Interviewer: What surface does the binder cover?

Designer: A mostly helical face of the Immunity protein 30 domain-containing protein from Bacillales, where aromatic side chains lie among acidic ones. All structures and binding effects here are computed, not measured.

Interviewer: The target sequence is MDTQEYLKRLYDSRLLQNENEIREFNESCIRVIECNDVSVIPDLCLVFDDDTEQFDVMFSLIHGIESLYENNIEEGLKYIATAAPSMMSGAKDWVEIIHYRILNNPQIRTVYGKVLSQFNPSITSGIKELLLEIKNEDPDMFSESVNEVIKLI

The starting binder is MREEVKEFVGDVVGFESEEEHEDMIDELMALLDEVKRKGDRASNVKVVKFLAKRLPPLKPQKILKFQKDNGLLAKLN

The two are predicted to dock like this:
Amino acid sequence: MDTQEYLKRLYDSRLLQNENEIREFNESCIRVIECNDVSVIPDLCLVFDDDTEQFDVMFSLIHGIESLYENNIEEGLKYIATAAPSMMSGAKDWVEIIHYRILNNPQIRTVYGKVLSQFNPSITSGIKELLLEIKNEDPDMFSESVNEVIKLI
Amino acid sequence: MREEVKEFVGDVVGFESEEEHEDMIDELMALLDEVKRKGDRASNVKVVKFLAKRLPPLKPQKILKFQKDNGLLAKLN
């Protein structure tokens, strides 16, 4: 089965409004992840939607993305950084969640800071603002980790 | 309810002892009580963000199990 076909089905079912969409989303998610191709991460990032009716079901996609990059951390994080600006208007909660996961892993957040330092500042300015928002919202959990990443940018 | 929540999270994460993570479970229970009381999207988002900050990455086969359980919120409703 073509990975692009499963990505389209995943996107089309992203609002999770009924049992058919939930089934379609879950099946398509697993099929894309099974391809084990870190380069699909930007396409998966486009699936997130703050208007989804089943926020917990969509969280499975976070685990899927992490499974894809676990053995290709730097490459996966480059794809996430590339996709993050497009998530800011319609998937803001989800781009925040992605960054919670990055920030809470010391190895991953160090690599992320290095990745961002290699990007054009015009591309990373929105990510920096997001990180500062995360720090402000939960300073006890994120102040140290956000500061560590921002120092590298 | 508390035992069901602990069992669900424990199946995904794995707790070494019952007393381990009691503060986390207390906070999660408070957020789930808010979901029951309000029944709105914002309270659901709070639960998912709370978990997102604390759950480890899952291997693909555990993702399948997580999906079959329809997530924590579906199990508690």

Each trial alters the baseline, the best binder so far. What about K49→E, F66→Y and L73→F?

Designer: Binder K49 forms salt bridges with target D93 and E96, while F66 rests on target F59 and L73 on D56. The trio is predicted to impair binding. E49 loses the bridges and sits near the like-charged E96, a plausible cause, though Y66 also leaves F59. F73 keeps the old contacts.

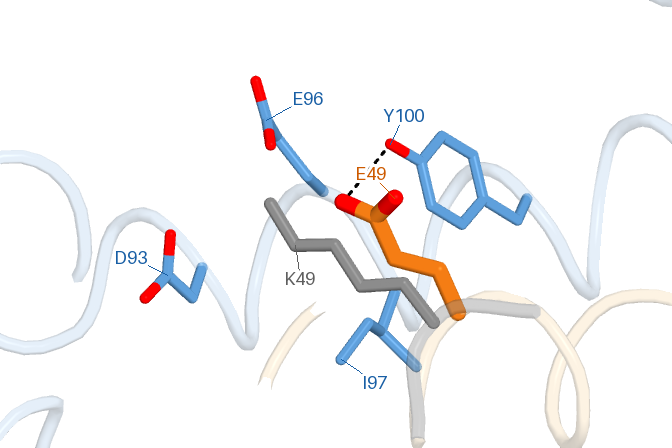
K49→E beside target D93, E96, I97 and Y100, with the old side chain gray, the new one orange and target residues blue. Throughout, dashed lines are the polar contacts of just the one model drawn; some don't hold up in repeat predictions, and the text doesn't count them.

Interviewer: And K53→S?

Designer: The lysine lies against target Y100, M141 and F142 and pairs with D138. The modelled interaction gets much weaker. Serine keeps a backbone hydrogen bond to target N104 but loses M141 and D138, probably because it lacks both length and charge.

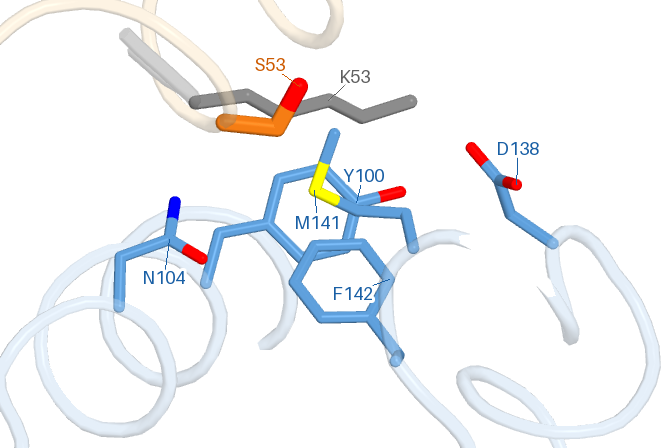
K53→S with target Y100, N104, D138, M141 and F142.

Interviewer: What does L51→D do?

Designer: The leucine only grazes target R101, yet the change is predicted to be very harmful. No reliable binding arrangement emerges. Leucine may support the binder's own fold, which so faint a contact would not reveal.

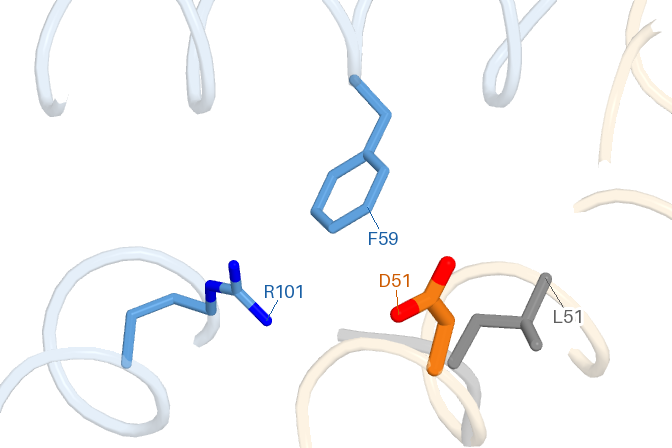
L51→D with target F59 and R101.

Interviewer: How about P57→L?

Designer: This proline, at the start of binder helix 4, brushes target H63, E66 and R101. Replacing it is predicted to impair binding greatly. Leucine finds no lasting contact, and binder V48 and A52 lose contacts too. The rigid ring may set the turn between the binding helices.

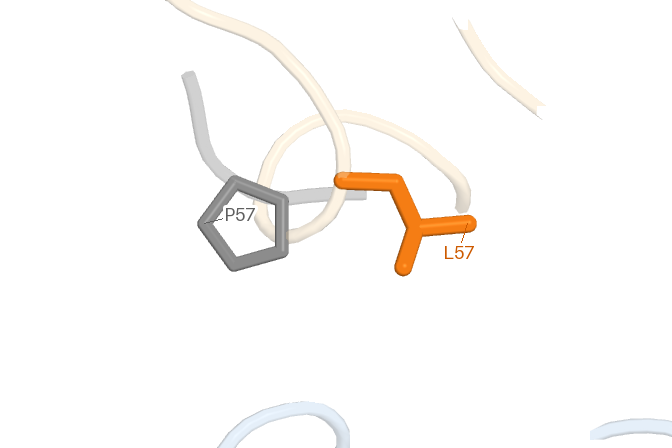
P57→L, with the old binder laid onto the new pose.

Interviewer: What happens with A52→Q?

Designer: The alanine, in helix 3, nestles against target F59 and I97, and its backbone hydrogen-bonds to R101. The change is predicted to be strongly deleterious. Glutamine touches the same residues, but the binder shifts and its L55 and P56 lose their backbone bonds to R101. Space here seems tight.

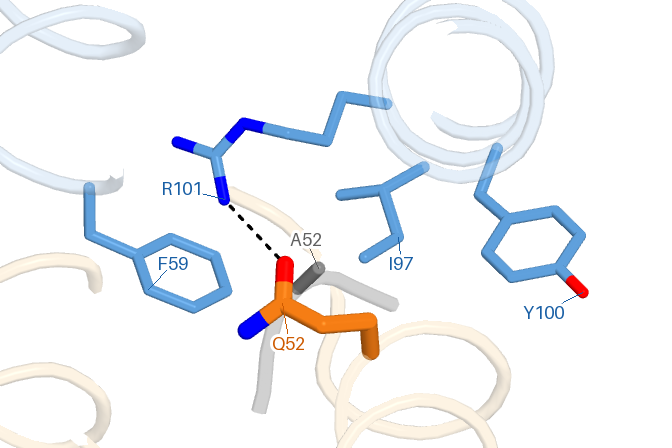
A52→Q with target F59, I97, Y100 and R101.

Interviewer: Take K49→R, P56→E and G71→N together.

Designer: Binder K49 pairs with target D93 and E96, P56 bonds to R101 through its backbone, and G71 skims D56. The modelled interaction gets weaker. Arginine retains the salt bridges and E56 the backbone bond, but binder A52, L64 and F66 lose contacts. No single change can be blamed.

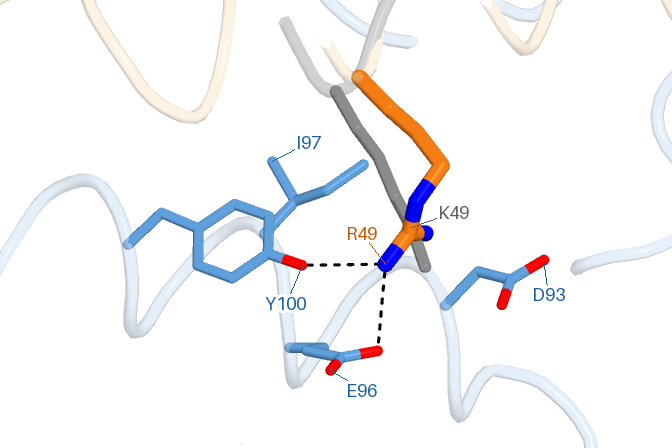
K49→R with target D93, E96, I97 and Y100.

Interviewer: What about L55→D?

Designer: This loop leucine's backbone hydrogen-bonds to target R101. Aspartate is predicted to be harmful. It touches target N104 instead, the binder moves, and the backbone bonds from positions 52, 55 and 56 to R101 disappear. The loop's altered seating may be the cost.

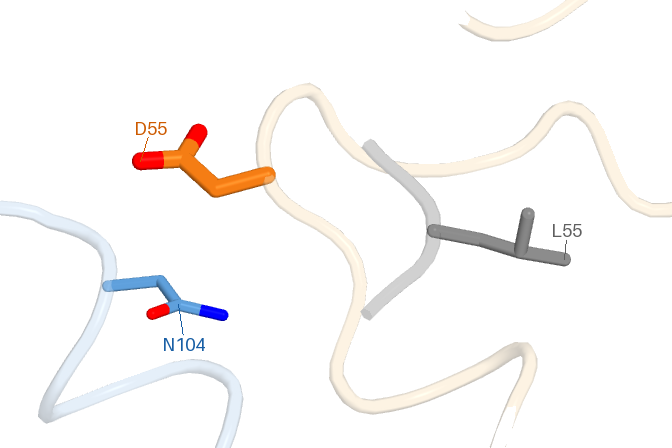
L55→D near target N104, with the old binder laid onto the new pose.

Interviewer: And L51→H?

Designer: The leucine, again, hardly reaches target R101. Histidine is predicted to impair binding severely. It meets target F59, but the pose shifts and binder K49 loses E96, I97 and Y100. Taken with the aspartate result, this suggests position 51 needs a nonpolar side chain.

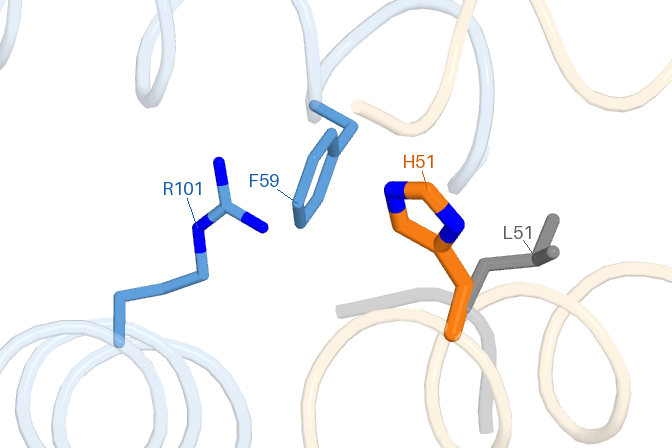
L51→H with target F59 and R101.

Interviewer: How does A52→I fare?

Designer: The alanine's methyl group fits against target F59 and I97. With isoleucine, the modelled interaction gets far weaker, and no dependable pose is found. Since polar and nonpolar replacements both suffer, size is the likely problem.

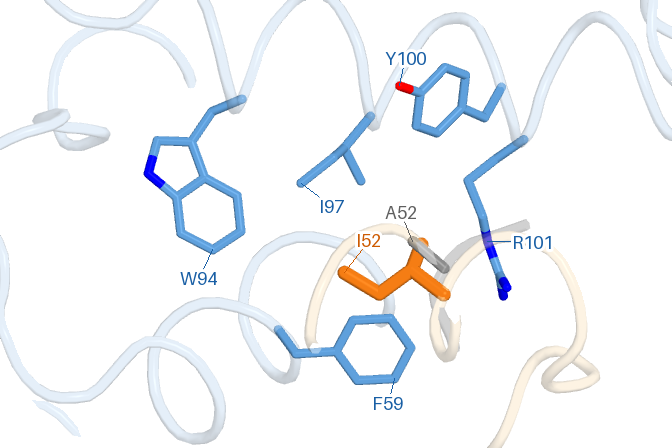
A52→I with target F59, W94, I97, Y100 and R101.

Interviewer: Consider K53→M, L58→K and Q67→H.

Designer: Binder K53 spans the target's Y100 and D138 patch, L58 leans on H63, and Q67 touches N26, I30 and S60. The set is predicted to be highly deleterious. The complex is too uncertain to read contacts from. Removing the charge at 53 may contribute, but it isn't isolated.

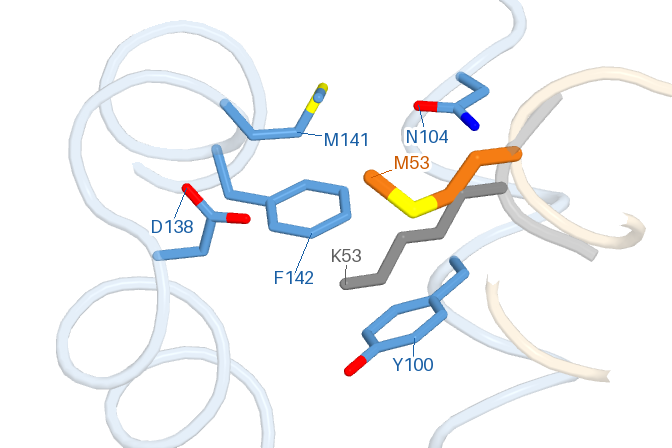
K53→M with target Y100, N104, D138, M141 and F142.

Interviewer: What of R41→K, V45→F and K53→H?

Designer: Binder R41 touches target D50 and F55, V45 also covers F55, and K53 pairs with D138. Together the changes are predicted to be very harmful. K41 keeps a bond to D50's backbone, but F45 moves to target D93 and I97, and binder K49 loses D93. H53 gives up D138, Y100 and F142. Crowding and lost charge pairs could both matter.

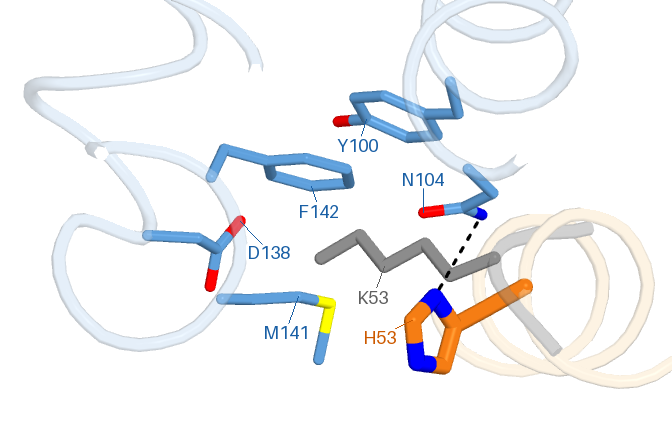
K53→H with target Y100, N104, D138, M141 and F142.

Interviewer: And L55→V?

Designer: The leucine's contact is that backbone bond to target R101. Valine is predicted to improve binding, and it joins the baseline. It keeps the bond and adds packing against target F59, although binder V48 leaves that ring and P56 loses R101. A compact nonpolar side chain probably fits well beside F59.

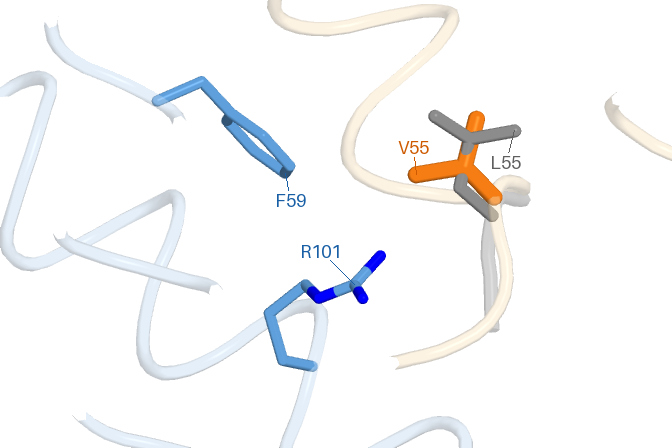
L55→V with target F59 and R101.

Interviewer: What does L58→K do alone?

Designer: The leucine rests against target H63. The modelled interaction gets weaker. Lysine still touches H63, but binder I63 loses target I30, and F66 loses S60 and H63, so helix 4 may sit less snugly.

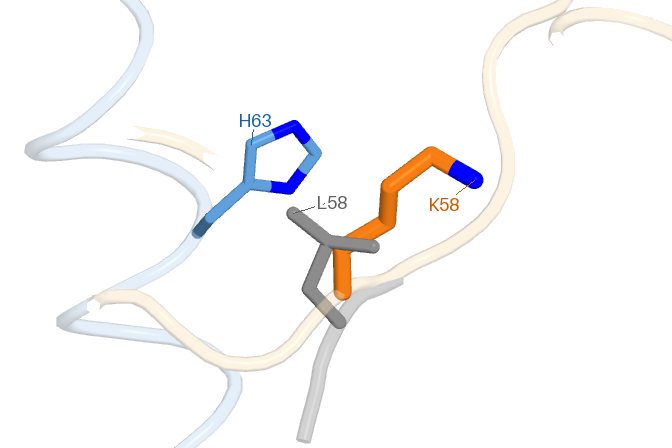
L58→K with target H63.

Interviewer: How about V48→W, K49→D and G71→K?

Designer: Binder V48 contacts target F55 and D56, K49 bridges to D93 and E96, and G71 just reaches D56. These changes are predicted to impair binding greatly. No trustworthy pose results. A bulky ring in a close fit and an acid facing acids are both suspects.

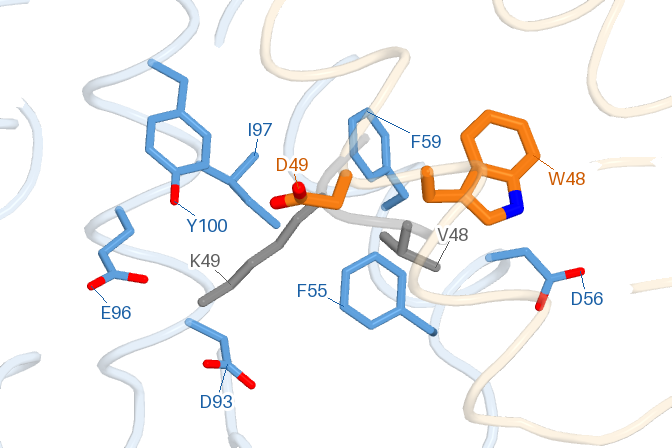
V48→W and K49→D with target F55, D56, F59, D93, E96, I97 and Y100.

Interviewer: And R41→N, K49→Y and L73→K?

Designer: In this baseline, R41 touches target D51 and T52, K49 has its salt bridges, and L73 lies on D56. The combination is predicted to be deleterious. The binder shifts, N41 moves to target E53 and F55, and K73 has no stable partner. Y49 packs against I97 and Y100 but cannot supply the charge pairing, which may be part of the loss.

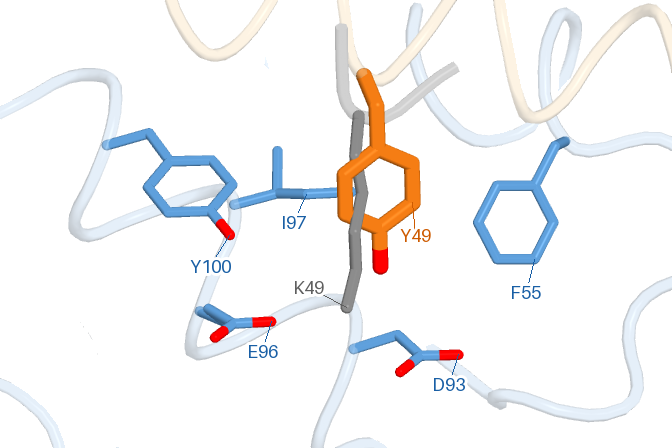
K49→Y with target F55, D93, E96, I97 and Y100.

Interviewer: What about H21→A, V55→E and Q67→I?

Designer: Binder H21 has no regular target contact, V55 meets F59 and R101, and Q67 hydrogen-bonds to N26 and touches I30 and S60. The set is predicted to be roughly neutral, so the baseline stays. In a shifted pose, E55 touches target N104, while A21 and I67 hold no steady contacts. New salt bridges from binder R41 to target D50 and D93 may offset the losses, so an acid at 55 is not always costly.

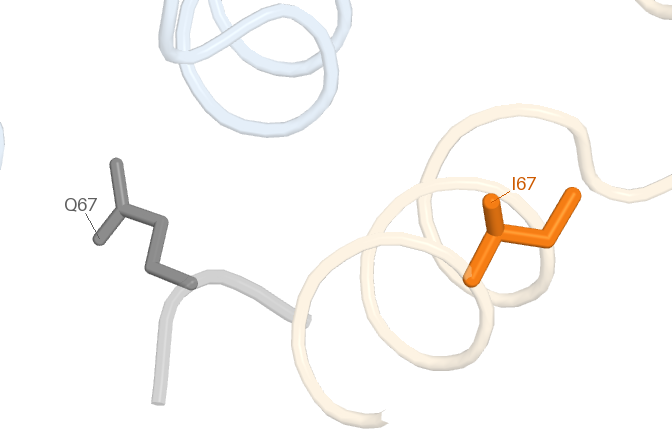
Q67→I, with the old binder laid onto the new pose.

Interviewer: And N44→D, L58→K and P60→T?

Designer: Binder N44 has no consistent contact, L58 lies on target H63, and P60 on S67. The modelled interaction gets much stronger, and all three changes are carried forward. D44 still has no steady partner and K58 stays on H63, but T60 now packs against target F59. The pose shifts, bringing binder V48 onto F59, R54 onto M141 and P57 onto I62, while V55 leaves F59. Removing a proline may let helix 4 settle differently, though no trial isolates that. L58→K alone was predicted to be harmful, so its companions evidently matter.

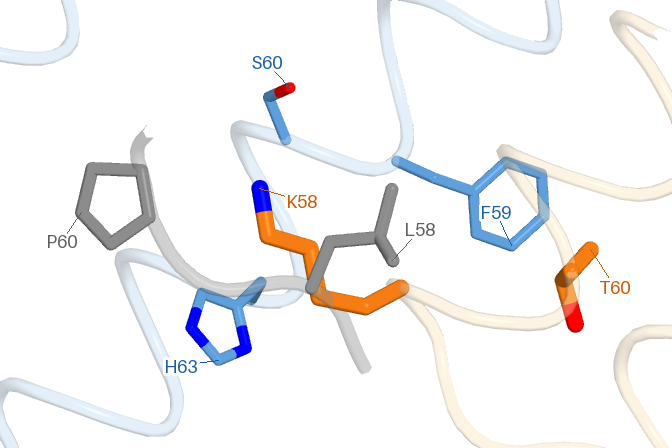
L58→K and P60→T with target F59, S60 and H63, the old binder laid onto the new pose.

Interviewer: Which design comes out best overall?

Designer: That one, carrying N44→D, L55→V, L58→K and P60→T. It is predicted to bind far better than the start, with a confidently modelled interface. Its sequence is MREEVKEFVGDVVGFESEEEHEDMIDELMALLDEVKRKGDRASDVKVVKFLAKRVPPKKTQKILKFQKDNGLLAKLN

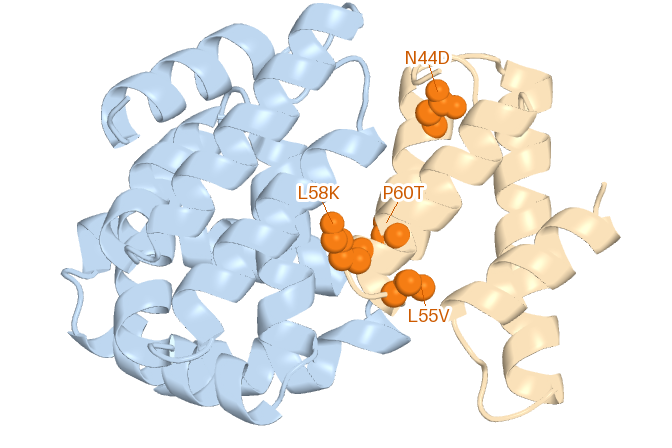
The final complex, with the target pale blue, the binder pale orange and the side chains that differ from the start as orange spheres.

Interviewer: So what does this target want from a binder?

Designer: The predictions favor compact nonpolar side chains on helix 3, with binder V45 and V48 over target F55, and V48 and A52 against F59. They favor long, positive side chains alongside, with binder K49 pairing with target D93 and E96, and K53 crossing Y100, M141 and F142 to reach D138. Binder R41 holds the backbone of the target loop from D50 to T52.

On helix 4, the best model has binder P57 and K58 against target H63, T60 and L64 on F59, and Q61 and K68 bonding to D56. Valine is favored at binder position 55, though its contacts depend on the pose. The predictions argue against enlarging binder A52, putting polar groups at L51, replacing P57, or removing the positive charge at 53 and, less certainly, at 49.